Review of a nanobody designed against a Cylindrospermopsis transcriptional regulator

The starting design was a 113-residue nanobody (VHH), modelled with all three CDRs against a mostly helical patch of a winged helix-turn-helix transcriptional regulator from Cylindrospermopsis. The target sequence may represent only one domain of that protein. All structures and outcomes described here were computed, and none was measured in an experiment.

Target sequence: MPTSLHTTSYLMAQTFHALSDPIRIAVIELLRHRELCVCDLCNALGISQSKLSFHLKILKQTSLVVNRQEGRWIYYSLNLGQFQILEQYLQDIRVNSPVLPLTSFCE

Starting nanobody: DVQLQASGGGSVQAGGSLRLSCVASQNTGKFIVEGWYRQVPGSQRERVALIIFGGPDYAGSVEGRFTISRDNAKNSIYLQMNNLKPEDSAVYYCRAVRYRIYWGQGTQVTVSS

The predicted pose of the binder on its target:
């Protein structure tokens, strides 16, 4: 568990970084209601396949999206489990951060 | 269903300016992508300028000369085209994306030398 917690914290920061880009947010919004192939995403976004591939790699590496191959087509969809992990982290901060009597970290 | 109405095209001498407008028929929420494409006869439509979640993205050939902007109150986007060149002559189409792709009717821009 300790090694998993450290690894999870690093992945958490990478995941928030992945969300901090307008193109990647647009990909997520396009995928909310159906999976889409690379061609569909390129057309909707108005960007090149090479530029889209860069952003899809970042989203996939952080598990925000998943893909599957069907014939020659690669389809992308949201990984809602990863979004639940982010939601739980933010909720924990909101619910479980009482202000405590402070012992100084400065001496 | 969303309808897009483009306007503001016309004829201008090289070095001149034009401002295109595109009004959406409904403001049912924010579009994921919105902007302008252009087409010369015999070619496919090419990207000119887009707003992707509020961030502008320009084709290299127009960067520094064209500016895309949005007026939420008027449910409109604009393309300010400065220092126009004959190569900018085309039919300009506004485009928006939400659940599907919406295209406006074209507006002709003609730049003479």
């Amino acid at each position: 568990m300790p090694t998993s917690l450290h690894t999870t914290s690093y992945l958490m920061a990478q995941t928030f970084h992945a969300l901090s880009d307008p193109i990647r947010i647009a990909v997520i919004e396009l995928l909310r209601h159906r999976e889409l192939c690379v061609c569909d995403l390129c057309n909707a976004l108005g960007i090149s396949q090479s530029k889209l591939s860069f952003h899809l790699k970042i989203l996939k590496q952080t598990s925000l999206v998943v893909n599957r191959q069907e014939g020659r087509w690669i389809y992308y969809s949201l990984n809602l489990g990863q979004f639940q992990i982010l939601e739980q982290y933010l909720q924990d901060i909101r619910v479980n951060s009482p202000v405590l009597p402070l012992t100084s970290f400065c001496e | 269903d969303v309808q897009l109405q483009a306007s503001g095209g016309g004829s201008v001498q090289a070095g001149g300016s034009l401002r295109l407008s595109c009004v959406a028929s409904q403001n049912t929420g924010k579009f994921i992508v919105e902007g302008w494409y252009r087409q010369v006869p015999g070619s496919q439509r090419e990207r000119v300028a887009l707003i992707i979640f509020g961030g502008p993205d320009y084709a290299g050939s127009v960067e520094g000369r064209f500016t895309i902007s949005r007026d939420n109150a008027k449910n409109s986007i604009y393309l300010q085209m400065n220092n126009l060149k004959p190569e900018d002559s085309a039919v300009y189409y506004c485009r928006a994306v939400r659940y599907r792709i919406y295209w406006g009717q074209g507006t002709q821009v003609t730049v003479s030398s």

Residues are numbered sequentially along each chain, without an antibody numbering scheme. In CDR1, the binder's Ile32 lay against Ala26, Glu29 and Leu30 of a target helix, and its Val33 met target Leu45. In CDR2, Leu50 rested on target Gly46, Ile52 on target Ile23, and Phe53 across target Pro22, Ile25, Ala26 and Glu29. In CDR3, Arg95 hydrogen-bonded to the backbone of target Asn43 and Ala44, while Tyr99 leaned on target His33. Each mutant was made from, and compared with, the best design up to that point, called the parent sequence.

I32G+F53V was predicted to impair binding, and the starting design remained the parent sequence. The mutant could not be placed on the target with confidence. Glycine removed the side chain that had covered target Ala26, Glu29 and Leu30, and valine shortened the one reaching toward Pro22 and Ile25. The loss of nonpolar surface along this helix was a likely cause, although the two mutations could not be judged separately.

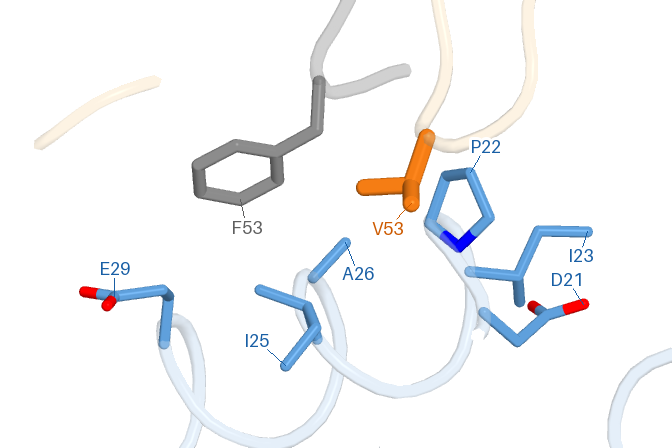
F53V, laid onto the earlier design's pose beside target Pro22, Ile25, Ala26 and Glu29, with the old side chain in gray, the new one in orange and target residues in blue. In every panel, a dashed line is a polar contact in that particular model; the discussion ignores those that don't recur across predictions.

R95Q was disfavored by the calculation and was not kept. The binder's Arg95 had hydrogen-bonded to the backbone of target Asn43 and Ala44, and with glutamine there the model found no reliable binding mode. Arginine can donate hydrogen bonds to several backbone carbonyls at once, and the shorter, neutral glutamine probably could not do the same job.

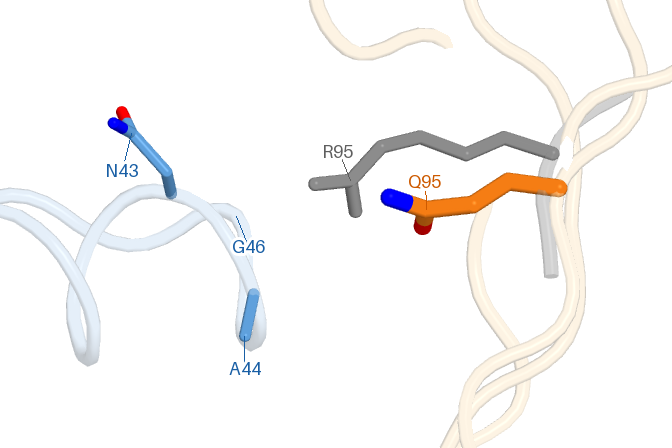
R95Q beside target Asn43, Ala44 and Gly46.

G55L was predicted to improve binding greatly, and this mutant became the parent sequence. Gly55 in CDR2 had made no lasting contact, whereas leucine settled against target Pro22 and Ile23. The binder's framework residue Arg47 also gained contact with target Gly46, including a hydrogen bond to its backbone. The leucine plausibly covered nonpolar surface that had been left open and helped seat the neighboring parts of the nanobody.

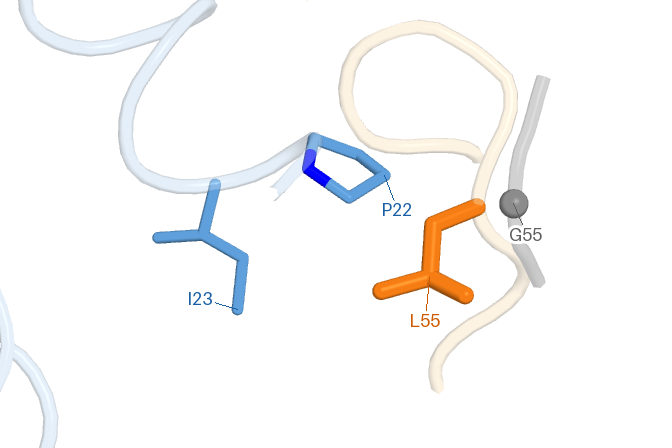
G55L beside target Pro22 and Ile23.

F53L+R100N was predicted to be harmless but no better, so the parent sequence stayed. In that parent, the binder's Phe53 touched target Pro22, Ile25 and Glu29. Leucine kept Ile25 and picked up Ala26 but left the other two. In CDR3, Arg100 had held no stable contact, and asparagine only grazed target Arg34. The result suggested that position 53 did not require an aromatic ring.

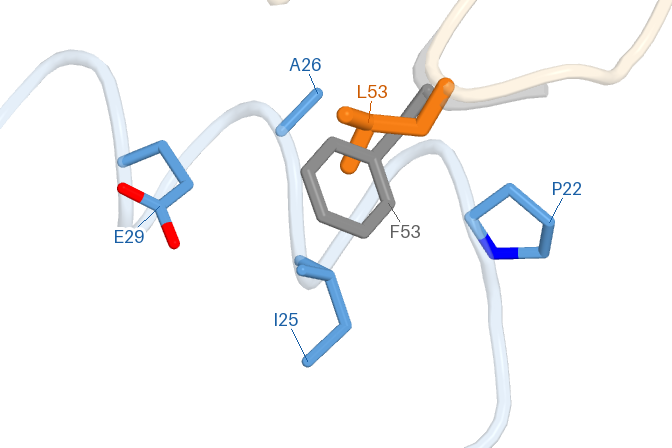
F53L beside target Pro22, Ile25, Ala26 and Glu29.

With I32F, the modelled interface deteriorated sharply, and the mutation was dropped. The binder's isoleucine had fitted against target Ala26, Glu29 and Leu30, but the phenylalanine mutant had no dependable placement. Since both residues are hydrophobic, shape was the likelier problem: a broad, rigid ring may not fit where a compact branched side chain sat close to the helix.

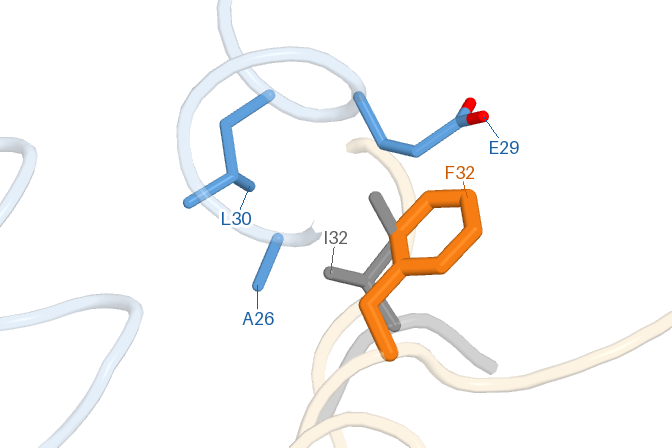
I32F beside target Ala26, Glu29 and Leu30.

F53Y+D57S was expected neither to help nor to hurt, and it was not carried forward. Tyrosine at binder position 53 touched target Pro22, Ile25 and Glu29 just as phenylalanine had. Serine at position 57 gave up the salt bridge that Asp57 had formed with target Lys51 and made no steady contact in its place. Unless the tyrosine compensated, that charge pair contributed little, as is common for salt bridges exposed to water.

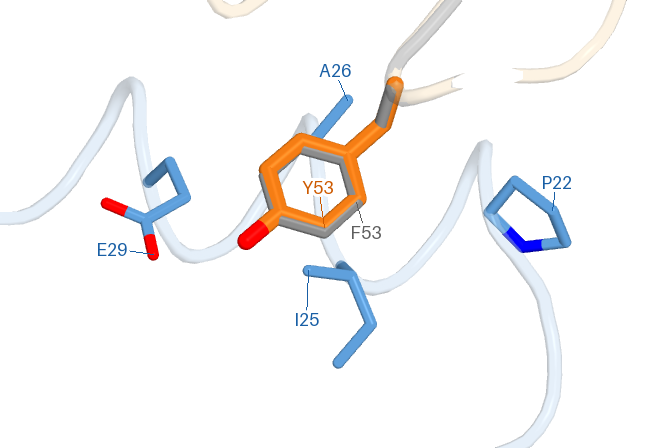
F53Y beside target Pro22, Ile25, Ala26 and Glu29.

F53M left predicted binding about the same, and the parent sequence was retained. Methionine kept the contacts with target Pro22, Ile25 and Glu29 and added Ala26, while the binder's Arg47 stopped packing against target Gly46. A flexible nonpolar chain apparently served this surface about as well as a ring.

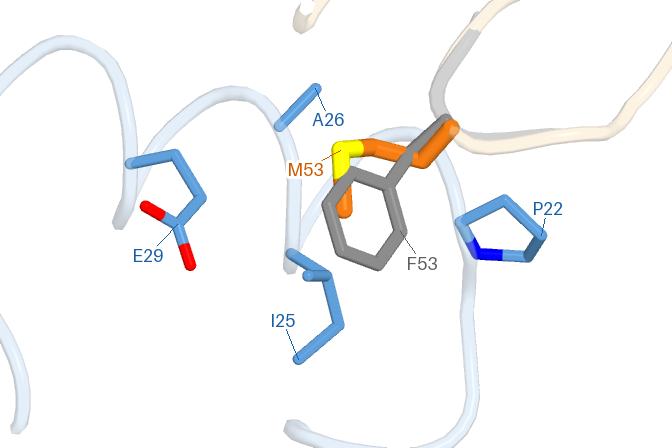
F53M beside target Pro22, Ile25, Ala26 and Glu29.

F53M+R98S+Y99R was favored by the calculation, and all three mutations passed into the new parent sequence. The binder's Met53 again added target Ala26 to the contacts of phenylalanine. In CDR3, Arg98 had brushed target Leu30, and serine brushed both Leu30 and His33. Arg99 did what Tyr99 had done in the parent, lying against target His33 and hydrogen-bonding through its backbone to target Arg34. Because F53M alone had been neutral, the gain probably involved the CDR3 mutations, but these small contact changes did not explain it.

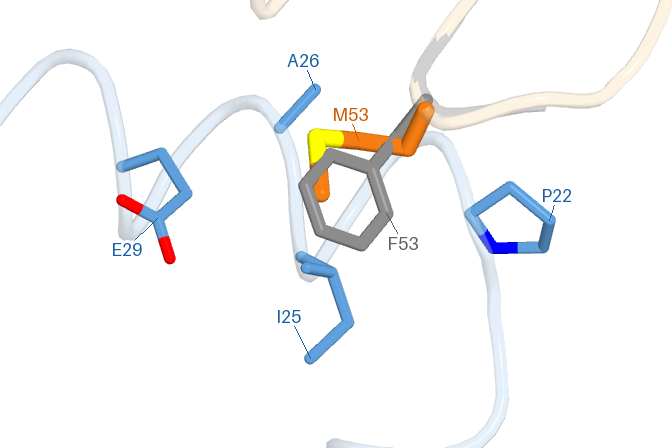
F53M, from the triple mutant, beside target Pro22, Ile25, Ala26 and Glu29.

I32F+L55S was predicted to be harmful and was set aside. This time the phenylalanine mutant could be positioned, but the binder's Phe32 touched only target Glu29, losing Ala26 and Leu30, and its Met53 lost contact with Glu29. Serine at position 55 still met target Pro22, as leucine had. The lost contacts fitted the idea that a ring sits poorly at position 32, though the smaller, polar serine may have shared the blame.

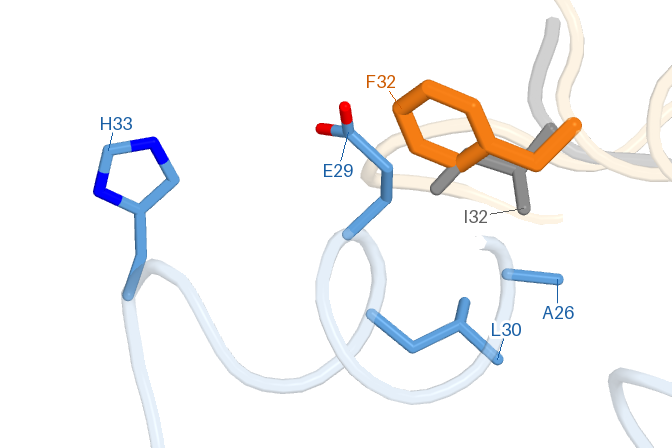
I32F beside target Ala26, Glu29, Leu30 and His33.

I32H was predicted to impair binding severely, leaving the parent sequence in place. The model no longer settled on a convincing complex once the binder's isoleucine was taken from target Ala26, Glu29 and Leu30. Histidine is both flat and polar, so it probably matched neither the shape nor the largely nonpolar character of this spot.

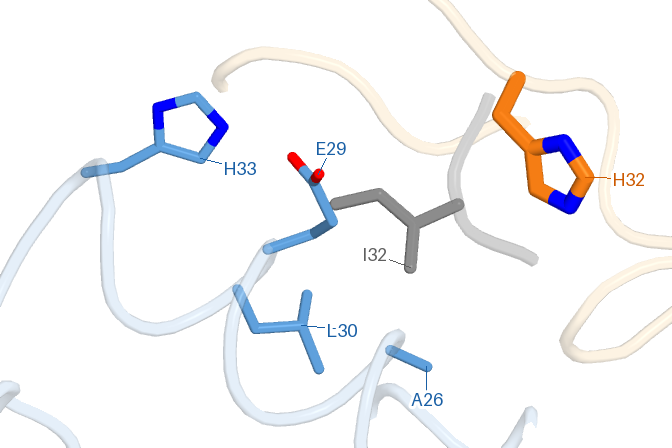
I32H, laid onto the earlier design's pose, beside target Ala26, Glu29, Leu30 and His33.

I52V+V97L was strongly disfavored by the calculation and was discarded. The binder's Ile52 had rested on target Ile23, and Val97 in CDR3 had lightly touched target Leu30 and Ala44. Each mutation changed the side chain by only one carbon, yet the mutant had no trustworthy docking position. Valine may have left a gap beside Ile23, or leucine may have crowded the target, and the pair could not distinguish these explanations.

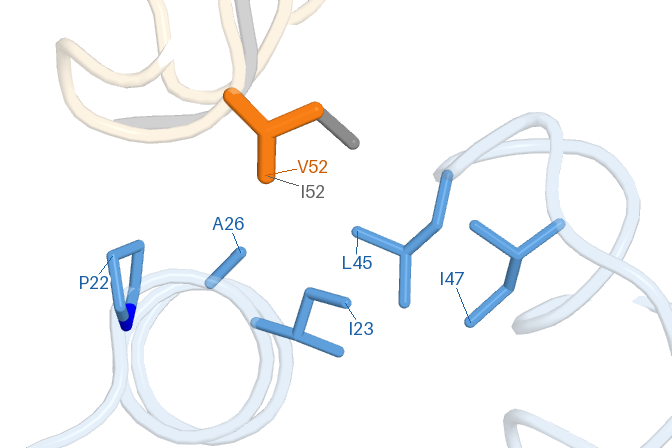
I52V beside target Pro22, Ile23, Ala26, Leu45 and Ile47.

R99K was predicted to be harmless, with no gain to displace the parent sequence. Like arginine, the binder's lysine lay along target His33 and kept the backbone hydrogen bond to target Arg34. That bond does not use the binder's side chain, and tyrosine, arginine and lysine all offer a sizeable surface to the histidine, which may explain why each was accommodated.

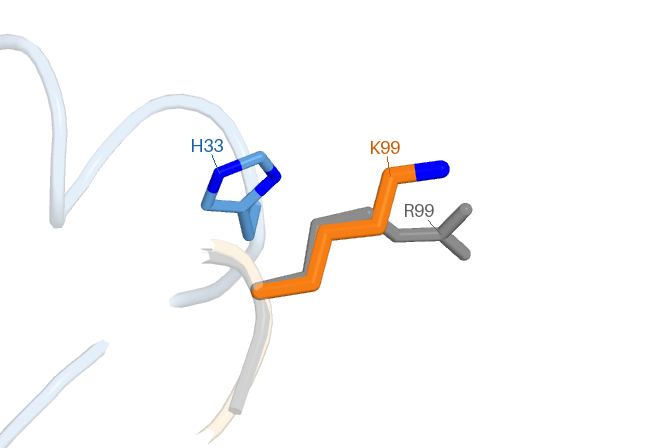
R99K beside target His33.

I52T+L55W+R99S was expected to hurt badly and was not adopted. In the parent, the three binder residues had met target Ile23, Pro22 and His33, respectively, but the mutant's placement was too uncertain to assign contacts. Threonine brought a hydroxyl to a nonpolar contact, tryptophan added considerable bulk, and serine removed most of the side chain beside the histidine. Any of these could have been responsible.

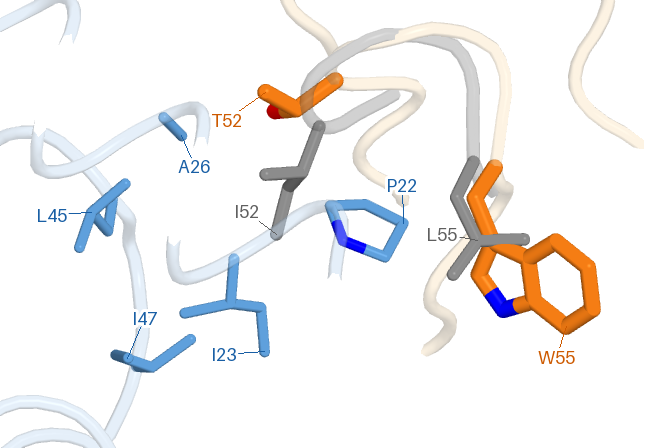
I52T and L55W, laid onto the earlier design's pose, beside target Pro22, Ile23, Ala26, Leu45 and Ile47.

With L50F+I52V+R95Y, the modelled interface deteriorated greatly, and the parent sequence stood. No credible complex emerged after changing the binder's contacts with target Gly46, Ile23 and the backbone of Asn43 and Ala44. Tyrosine probably could not reproduce arginine's hydrogen bonds, and phenylalanine may have been too large against Gly46. Every mutant that shortened Ile52 had fared much worse, but always in company with other mutations.

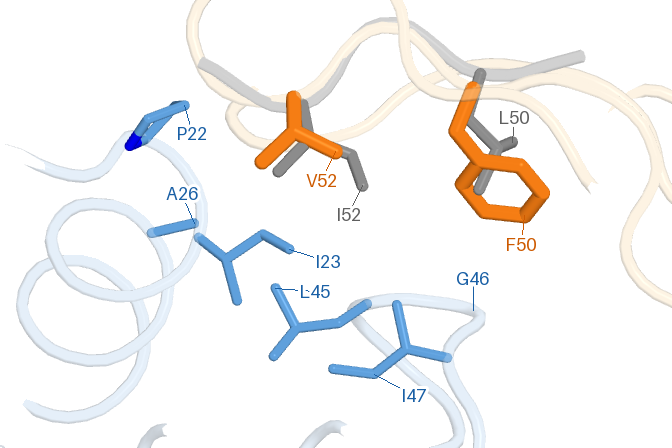
I52V and L50F beside target Pro22, Ile23, Ala26, Leu45, Gly46 and Ile47.

L55F+R100D was predicted to be helpful, and it became the parent sequence. The binder's Phe55 sat against target Pro22, as leucine had, and Asp100 made slight contact with target Arg34, where Arg100 had made no steady contact. Aromatic rings often stack well on proline, and exchanging a positive charge for a negative one near a target arginine could also have helped. Neither mutation was tested alone.

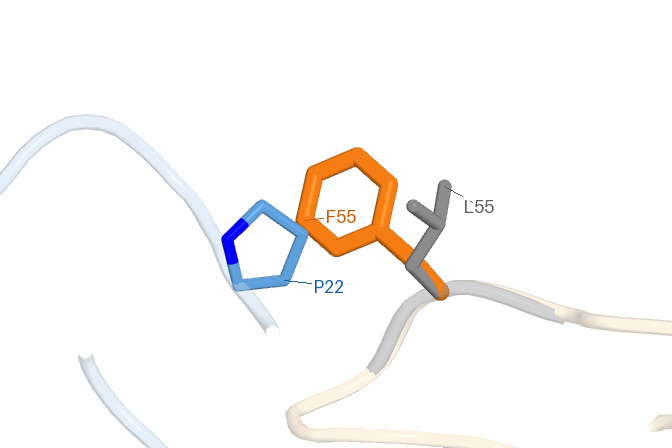
L55F beside target Pro22.

G29S+E34L+F55L made little difference to predicted binding and was not kept. Binder positions 29 and 34 in CDR1 had no steady contact with the target before or after mutation, and leucine at position 55 still met target Pro22. This suggested that leucine and phenylalanine were roughly interchangeable there, and hinted that Asp100 mattered to the preceding gain, although the CDR1 mutations could have masked a difference.

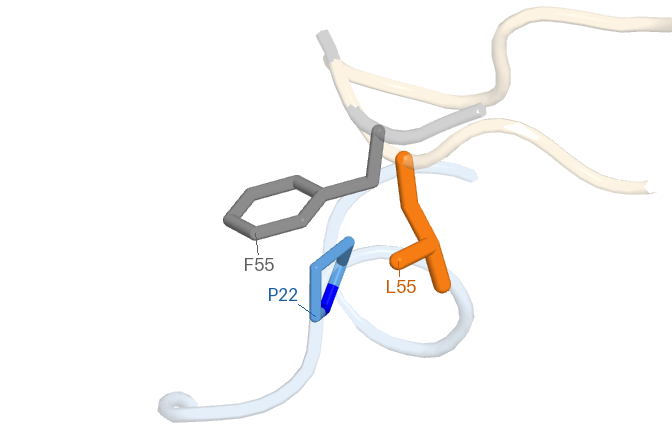
F55L beside target Pro22.

The best design overall was the starting nanobody with F53M+G55F+R98S+Y99R+R100D. The calculation favored it over the start by a wide margin, although confidence in its predicted interface was only moderate.

Final nanobody: DVQLQASGGGSVQAGGSLRLSCVASQNTGKFIVEGWYRQVPGSQRERVALIIMGFPDYAGSVEGRFTISRDNAKNSIYLQMNNLKPEDSAVYYCRAVSRDIYWGQGTQVTVSS

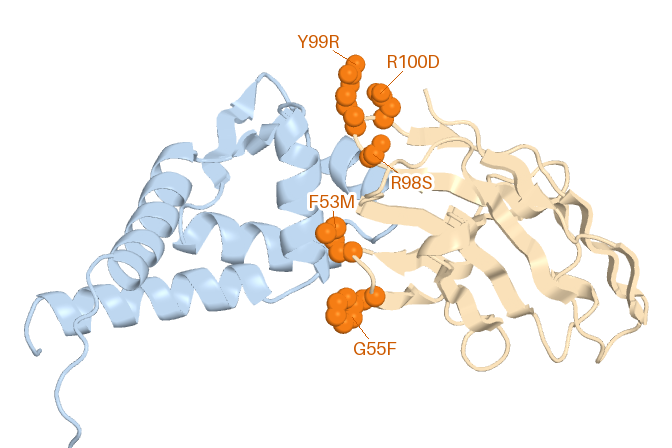
The final complex, with the target in pale blue, the binder in pale orange and the side chains that differ from the start as orange spheres.

For this target, the predictions favored close nonpolar coverage of the helix running from Pro22 to Leu30. The binder's Ile32 suited target Ala26, Glu29 and Leu30, and Ile52 appeared worth keeping against target Ile23. A substantial hydrophobic side chain at binder position 55, either leucine or phenylalanine, was favored over target Pro22, and filling that position gave the clearest single gain. Position 53 was more permissive, accepting methionine, leucine, phenylalanine or tyrosine.

Around that patch, the predictions favored the binder's Arg95 for the backbone of target Asn43 and Ala44, with Val33 against target Leu45 and Arg47 and Leu50 against target Gly46. A long side chain at binder position 99 suited target His33, and a negative charge at position 100 near target Arg34 was a plausible but unproven benefit. The changes to avoid were rings at position 32 and replacement of Arg95. With less certainty, because they came only in combinations, the calculation also argued against glycine at position 32, shortening Ile52 and enlarging Leu50 or Val97.